Interviewer: The surface this nanobody covers is a mostly helical patch, edged by loops, on a heavy-metal-associated domain-containing protein from a Candidatus Woesearchaeota archaeon.

The target sequence is: MKTTITVKGTHCQSCAVLIKDICSEIPGVVRCDVDVKTGKTVIEHTGKLDLAKIKKEIESVGKYTVVV

The starting nanobody is: QVKLQESGGGLVQPGESLTLSCAVSVRDGEIYVGGWYRQAPGKQREMVASISIGGRTNYLDSVKGRFTVSRDNTKNTVKLQMNSLKPEDTAIYYCNALIRDGDDLENYWGQGTQVTVSS

Predicted complex (target, then binder):
């Protein structure tokens, strides 16, 4: 299953790495792909994805805004 | 002031190994992502390897199994072990650190170190 979110505030490859790292710690996430230019984040997962937790974790580490 | 100091580059033969080291001087910040990029003549800079504050690593497909990135948070160093080097690995290698200091999350870059693998 794939779920797409947008993470605003990404400007660099290292930002994408950090977001991918946070995403990958969420239960059920298999893969997380972040487009540095647009902030488009495609999450491949099994089962129900806890979007509220993903949003909370990403926004807590910096000046990011997650649009679900 | 944040300062990144690279070392370990040089000229080697195919199949040999090199270890790149990046010493990060920072007083009150934390390295959230440390990594190595490279740029060969006429090509765009590309991420080679990264390691996050949680220890998760990422690698460029062409270096997987040959390169290993690691970090030592006590010494604020990021290392790249490069094994089985090939002529196509020839490039300037740059250390990069995404550092959080309070509300600030900023990238810092080293000056680059040349790695040359004889053809």
């Amino acid at each position: 299953m794939k779920t797409t979110i947008t993470v605003k505030g990404t400007h660099c490859q290292s930002c994408a790495v950090l977001i991918k790292d946070i995403c990958s710690e969420i239960p059920g996430v298999v893969r997380c792909d972040v487009d540095v230019k647009t902030g488009k984040t495609v999450i491949e997962h099994t089962g129900k994805l806890d979007l509220a937790k993903i949003k909370k974790e990403i926004e807590s580490v910096g000046k990011y805004t997650v649009v679900v | 002031q944040v300062k990144l100091q690279e070392s370990g580059g040089g000229l080697v033969q195919p199949g040999e190994s090199l270890t790149l080291s990046c010493a990060v001087s920072v007083r009150d910040g934390e390295i959230y992502v440390g990594g190595w990029y490279r740029q060969a003549p006429g090509k765009q800079r590309e991420m080679v390897a990264s390691i996050s504050i949680g220890g998760r690593t990422n690698y460029l497909d062409s270096v997987k199994g040959r390169f290993t990135v690691s970090r030592d948070n006590t010494k604020n160093t990021v290392k790249l072990q490069m094994n089985s080097l090939k002529p196509e690995d020839t490039a300037i290698y740059y250390c990069n650190a995404l550092i959080r200091d309070g509300d600030d999350l900023e990238n810092y870059w080293g000056q680059g170190t040349q790695v040359t693998v004889s053809s």

Numbering runs sequentially along each chain, with no antibody scheme. How do the two meet?

Designer: The binder's Y32 and V33 in CDR1 and L98 in CDR3 lie against target L18, while framework Y37 and M47 cover target Q13. CDR2 meets target D21 and S24, and CDR3 reaches target S60, V61 and Y64. All structures and outcomes here are computed, so experiments might show something different. Each round is compared with the baseline, the best design so far.

Interviewer: What does G54→R in CDR2 do?

Designer: Predicted binding is stronger, and this becomes the baseline. Glycine makes no stable contact, whereas arginine lies against target D21 and E25 and forms a salt bridge with D21. A long, positive side chain plausibly suits this acidic stretch of helix.

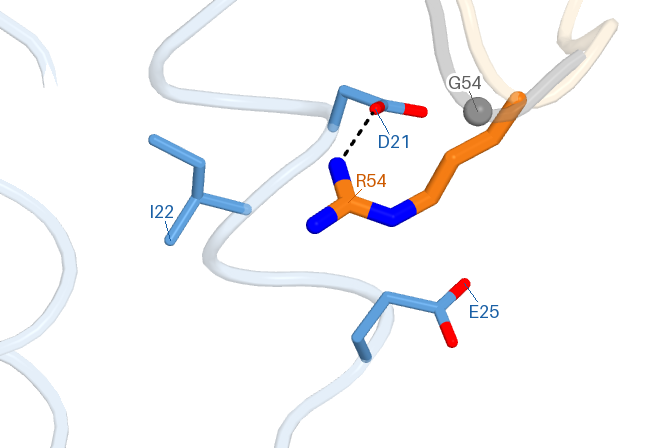
G54→R near target D21, I22 and E25, with the old side chain gray, the new one orange and target residues blue. Throughout, dashed lines are the polar contacts of just the one model drawn; some don't hold up in repeat predictions, and the text doesn't count them.

Interviewer: And Y32→M in CDR1?

Designer: It is predicted to be harmless but no improvement, so the baseline stays. Tyrosine touches target L18 and V61, while methionine keeps only L18, and binder N58 loses a hydrogen bond to target K20. A flexible hydrophobic side chain seems enough beside that leucine.

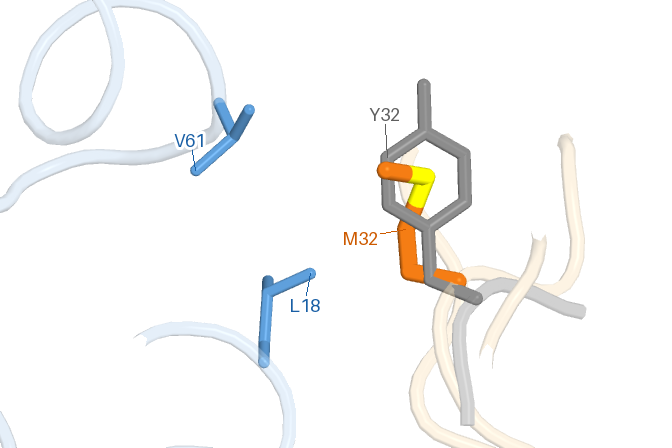
Y32→M with target L18 and V61.

Interviewer: What about R56→S in CDR2 together with R100→L in CDR3?

Designer: The pair is predicted to bind worse and is dropped. Serine gives up R56's salt bridge to target D21 and its contact with S24. Leucine only grazes target V61 and cannot replace R100's hydrogen bond to the backbone of target S60. Either change could be responsible.

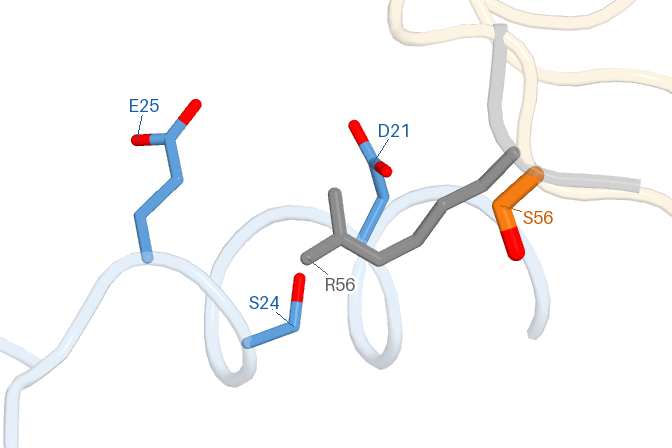
R56→S with target D21, S24 and E25.

Interviewer: Suppose the only replacement is R100→S.

Designer: That is a predicted loss, so arginine stays. With serine there is no reliable model of the complex, and no new contacts to read. It is probably too short to lie along target V61 and reach the S60 backbone as arginine does.

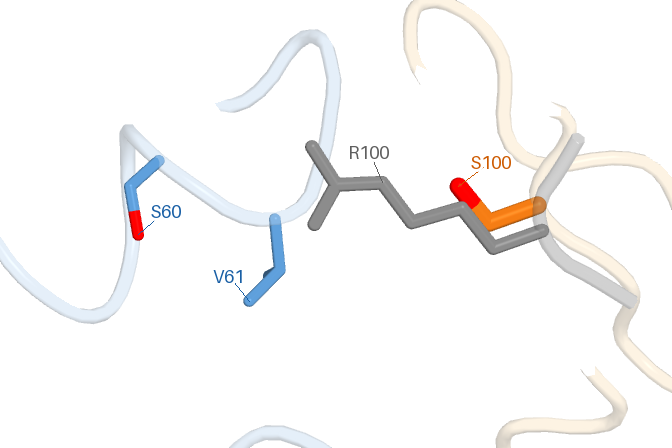
R100→S with target S60 and V61.

Interviewer: How does R56→K fare with R100→F?

Designer: Predicted binding is weaker, and neither is kept. Lysine retains the positive charge but hardly reaches target D21 or S24, and the salt bridge goes. Phenylalanine still rests on target V61 but lacks the hydrogen bond to S60. Arginine's broad, hydrogen-bonding tip may matter at either position, though this round cannot say which.

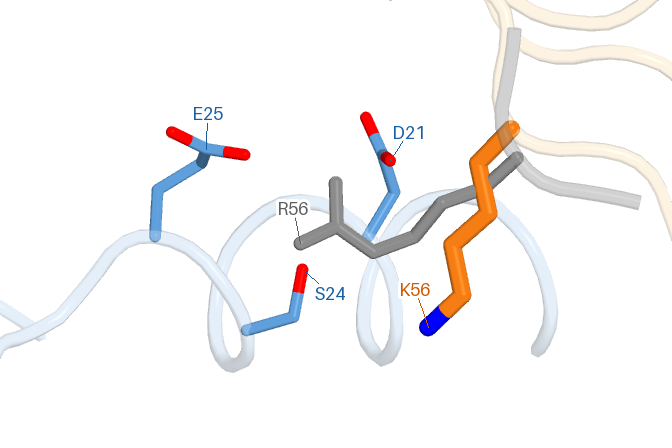
R56→K with target D21, S24 and E25.

Interviewer: Further along CDR3, what comes of N107→L?

Designer: The predicted effect is neutral, leaving the baseline as it is. Asparagine brushes target C12, S14 and C15, while leucine settles against C12. That closer nonpolar contact apparently adds little by itself.

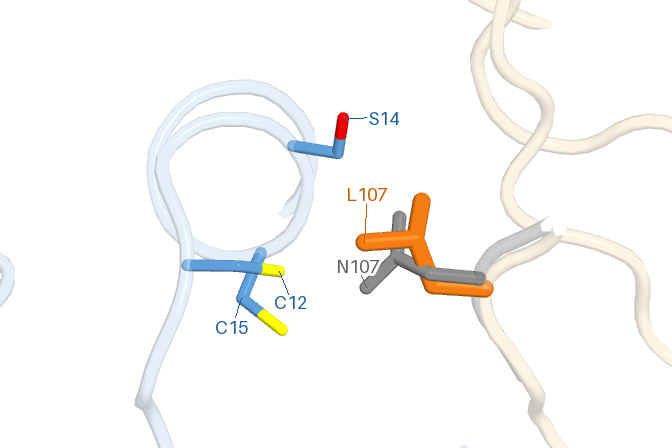
N107→L with target C12, S14 and C15.

Interviewer: What happens with R54→I and R56→T, both in CDR2?

Designer: There is a large predicted loss, and both are discarded. Each arginine has a salt bridge to target D21 in the baseline, and without them the binder has no dependable placement. Short, uncharged side chains likely leave the acidic patch without a partner, but the loss cannot be divided between them.

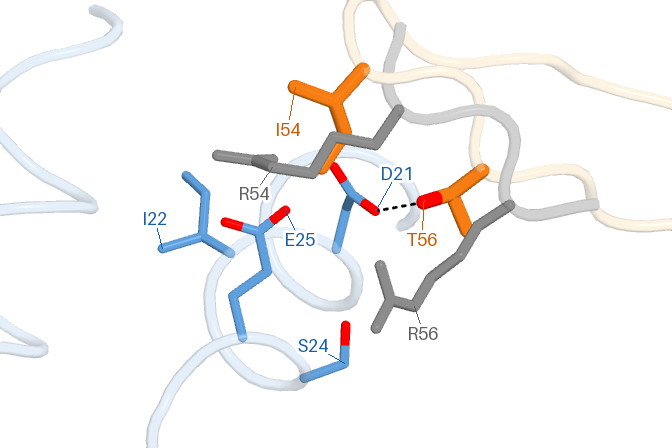
R54→I and R56→T with target D21, I22, S24 and E25.

Interviewer: In the same loop, what about S52→T?

Designer: This is predicted to be helpful and joins the baseline. Both residues touch target D21 and hydrogen-bond to it, while binder S50 loses contact with target V17 and binder N58 loses its bond to target K20. Those contacts do not explain the gain. Threonine's extra methyl group may help hold the hydroxyl in position.

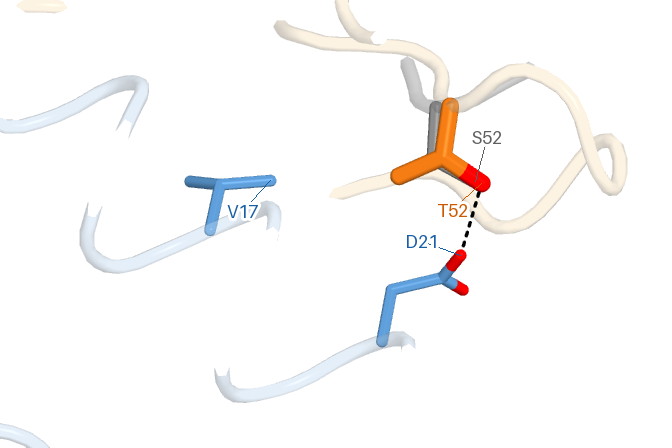
S52→T with target V17 and D21.

Interviewer: Does D103→S in CDR3 change anything?

Designer: Predicted binding is about the same, so it is not adopted in this round. Aspartate only skims target K63, and serine has no lasting contact. The acid seems too peripheral to gain much from that lysine.

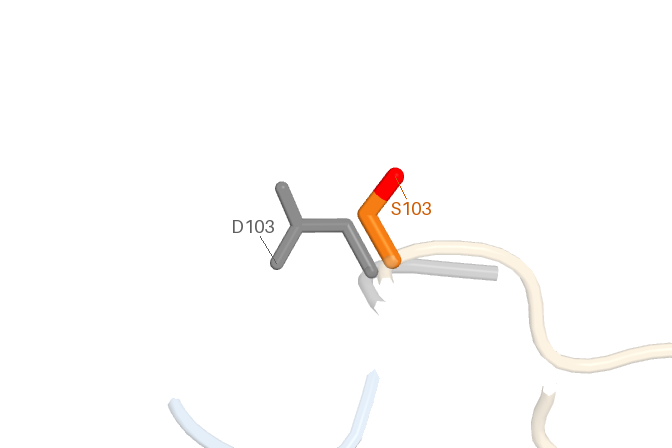
D103→S, with no target residue close enough to be drawn.

Interviewer: And nearby, L105→I?

Designer: It makes no real predicted difference, and leucine remains. Both isomers rest on target G62 and Y64, suggesting that this loop accepts either branching pattern in a hydrophobic side chain of that size.

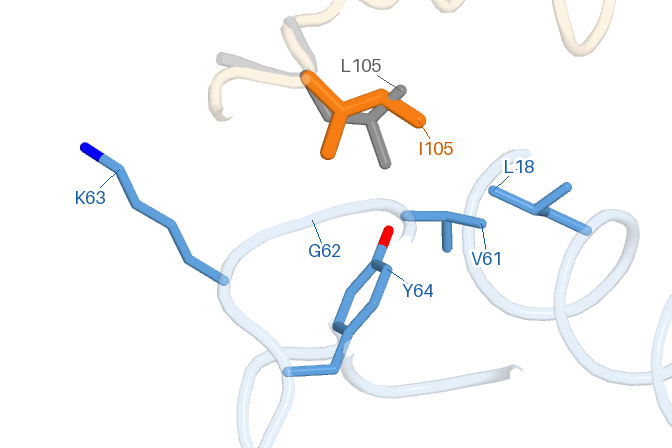
L105→I with target L18, V61, G62, K63 and Y64.

Interviewer: Take R56→T combined with L98→E in CDR3.

Designer: That design is predicted to bind far worse and is set aside, with no trustworthy arrangement of the complex. In this baseline R56 forms salt bridges with target D21 and E25, and L98 lies on target S14 and L18. Threonine removes a positive charge, and glutamate could bury a negative one beside a hydrophobic residue. Either might be costly.

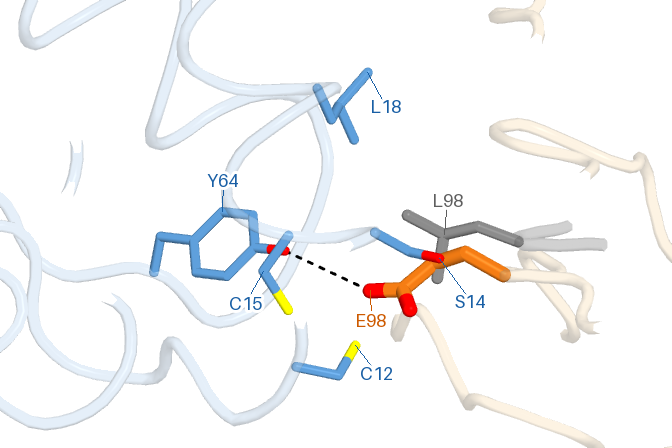
L98→E with target C12, S14, C15, L18 and Y64.

Interviewer: What does N107→D do?

Designer: It brings a predicted gain and is carried forward. Asparagine just brushes target C12 and S14, whereas aspartate sits against C12, although binder Y37 loses its hydrogen bond to target S14. Leucine also reaches C12 without benefit, so contact alone is an unlikely explanation. A small acid may suit the start of this helix, where backbone groups often favor negative charge.

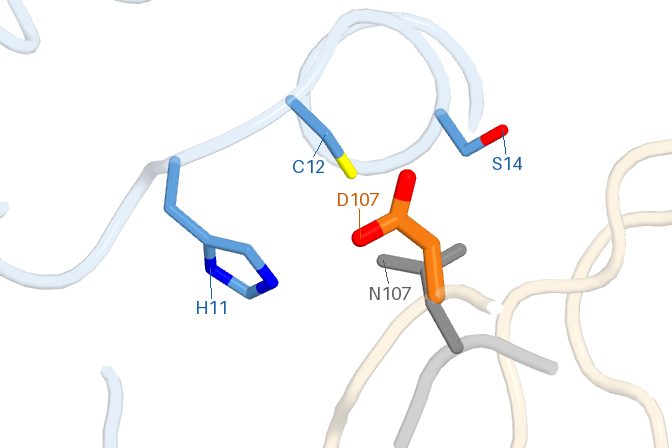
N107→D with target H11, C12 and S14.

Interviewer: What if position 52 reverts, T52→S?

Designer: The predicted effect is negative, so threonine stays. Again both residues touch and hydrogen-bond to target D21, leaving the cause unexplained. Still, the preference for threonine holds in both directions and on different baselines.

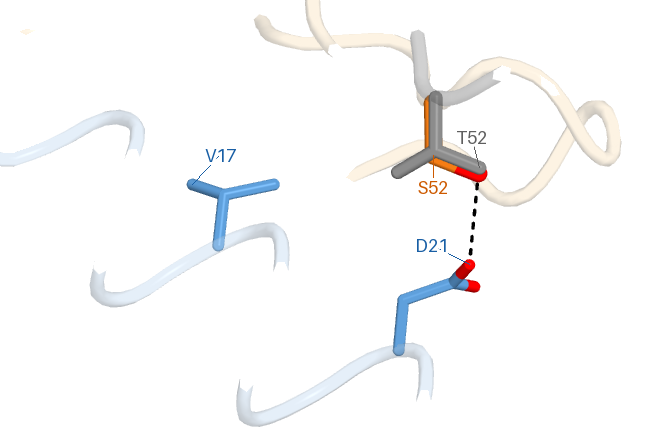
T52→S with target V17 and D21.

Interviewer: How about R56→E alone?

Designer: It is predicted to be harmful and is not retained. The salt bridges to target D21 and E25 give way to a negative charge close to D21. Repulsion and lost attraction are the likely causes, and here the effect belongs to position 56 alone.

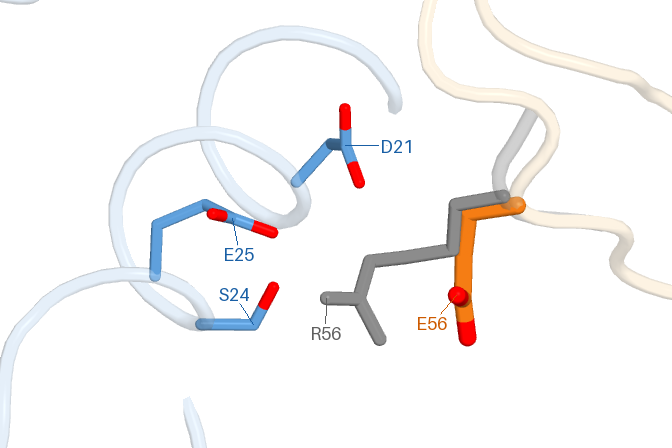
R56→E with target D21, S24 and E25.

Interviewer: What follows from L98→F?

Designer: Predicted binding is essentially unchanged, and the baseline keeps leucine. Leucine here touches target S14, while the ring also reaches C12, C15 and K63, and binder D107 gains a hydrogen bond to S14. However, binder Y32 leaves target V61, binder V33 leaves target S14, and R100 loses its bond to target S60. The gains and losses may cancel.

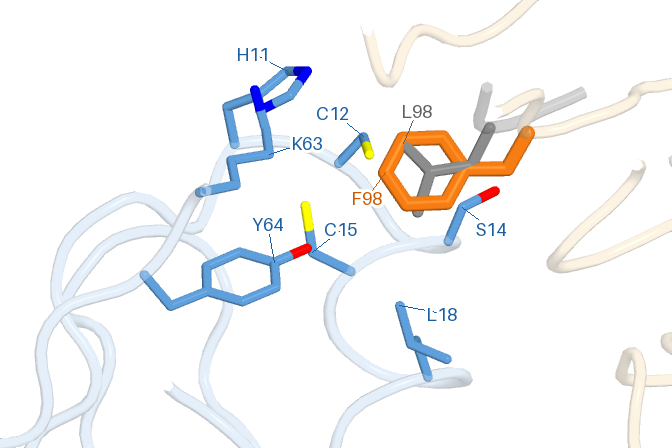
L98→F with target H11, C12, S14, C15, L18, K63 and Y64.

Interviewer: And R56→S paired with D107→Y?

Designer: Predicted binding is much weaker, so the pair is dropped. Serine scarcely touches target D21 and loses R56's salt bridges, although binder R54 picks one up with target E25. Tyrosine contacts target C12 just as aspartate does. This round alone cannot separate their effects.

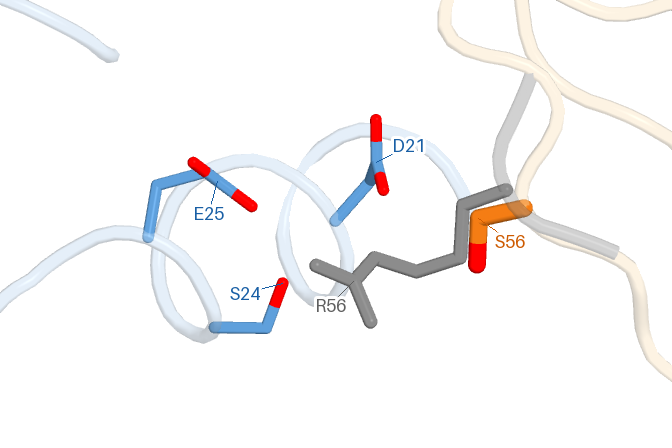
R56→S with target D21, S24 and E25.

Interviewer: Then what does D107→Y do by itself?

Designer: It too gives a large predicted loss, and aspartate stays. Tyrosine still touches target C12, binder Y37 regains its bond to target S14, and the salt bridge to target E25 shifts from R56 to R54. None of that explains the drop, though a bulky, uncharged ring may fit poorly here. This replacement could account for the previous round's loss without R56→S.

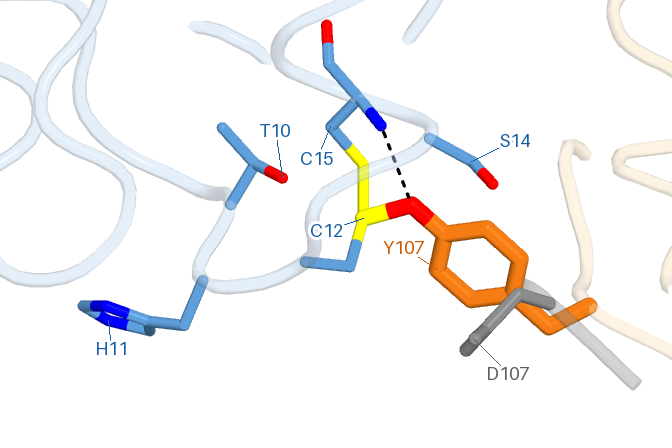
D107→Y with target T10, H11, C12, S14 and C15.

Interviewer: What about Y32→M and D103→S together?

Designer: The combination is predicted to bind better and becomes the baseline. Methionine keeps target L18 and gives up V61, while serine, like aspartate, only grazes target G62 and K63. R56 loses its salt bridges and R100 its bond to target S60, so the contacts do not account for the gain. Each replacement is neutral alone on an earlier baseline, and neither can take the credit.

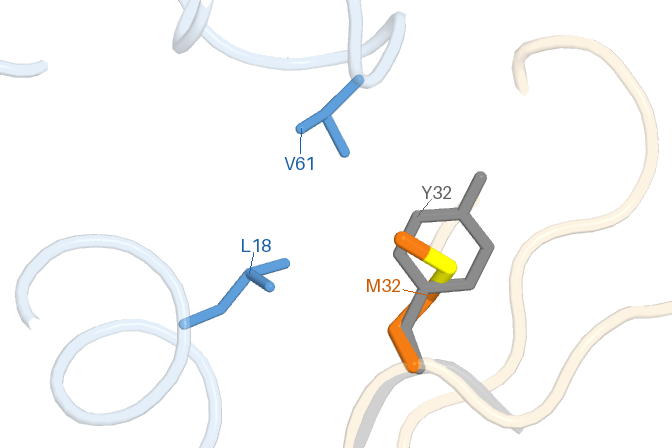
Y32→M with target L18 and V61.

Interviewer: Which design comes out best overall?

Designer: That one, carrying Y32→M, S52→T, G54→R, D103→S and N107→D. It is predicted to bind far better than the starting nanobody, and its interface is modelled with confidence.

Its sequence is: QVKLQESGGGLVQPGESLTLSCAVSVRDGEIMVGGWYRQAPGKQREMVASITIRGRTNYLDSVKGRFTVSRDNTKNTVKLQMNSLKPEDTAIYYCNALIRDGSDLEDYWGQGTQVTVSS

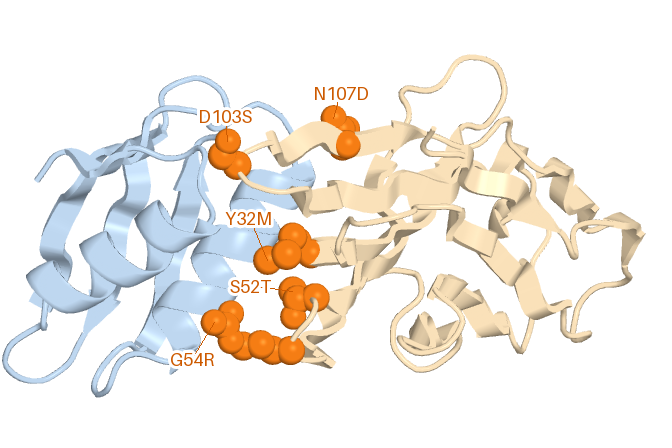
The final complex, with the target pale blue, the binder pale orange and side chains that differ from the start as orange spheres.

Interviewer: So what does this target want from a binder?

Designer: The predictions favor positive and hydrogen-bonding side chains around target D21, S24 and E25. Binder R54 supplies a salt bridge to D21, T52 hydrogen-bonds to it, and R56 lies against it while bonding to S24. Threonine is preferred to serine at 52.

Along target Q13, S14, V17 and L18, the modelled interface rests on mostly hydrophobic side chains: binder M32, V33, Y37, M47 and L98. In CDR3, the predictions favor the long R100 against target V61 and a small acid at 107 beside target C12. Leucine or isoleucine serves at 105 near target Y64. In the final model, L105's backbone also bonds to target H11, and binder E106 forms a salt bridge with target K63.

The predictions disfavor an acid at 56, serine at 100, tyrosine at 107 and removing both CDR2 arginines together. Glutamate at 98 is suspect too, though it appears only alongside another replacement. Extra contact alone, as with phenylalanine at 98 or leucine at 107, brings no predicted gain.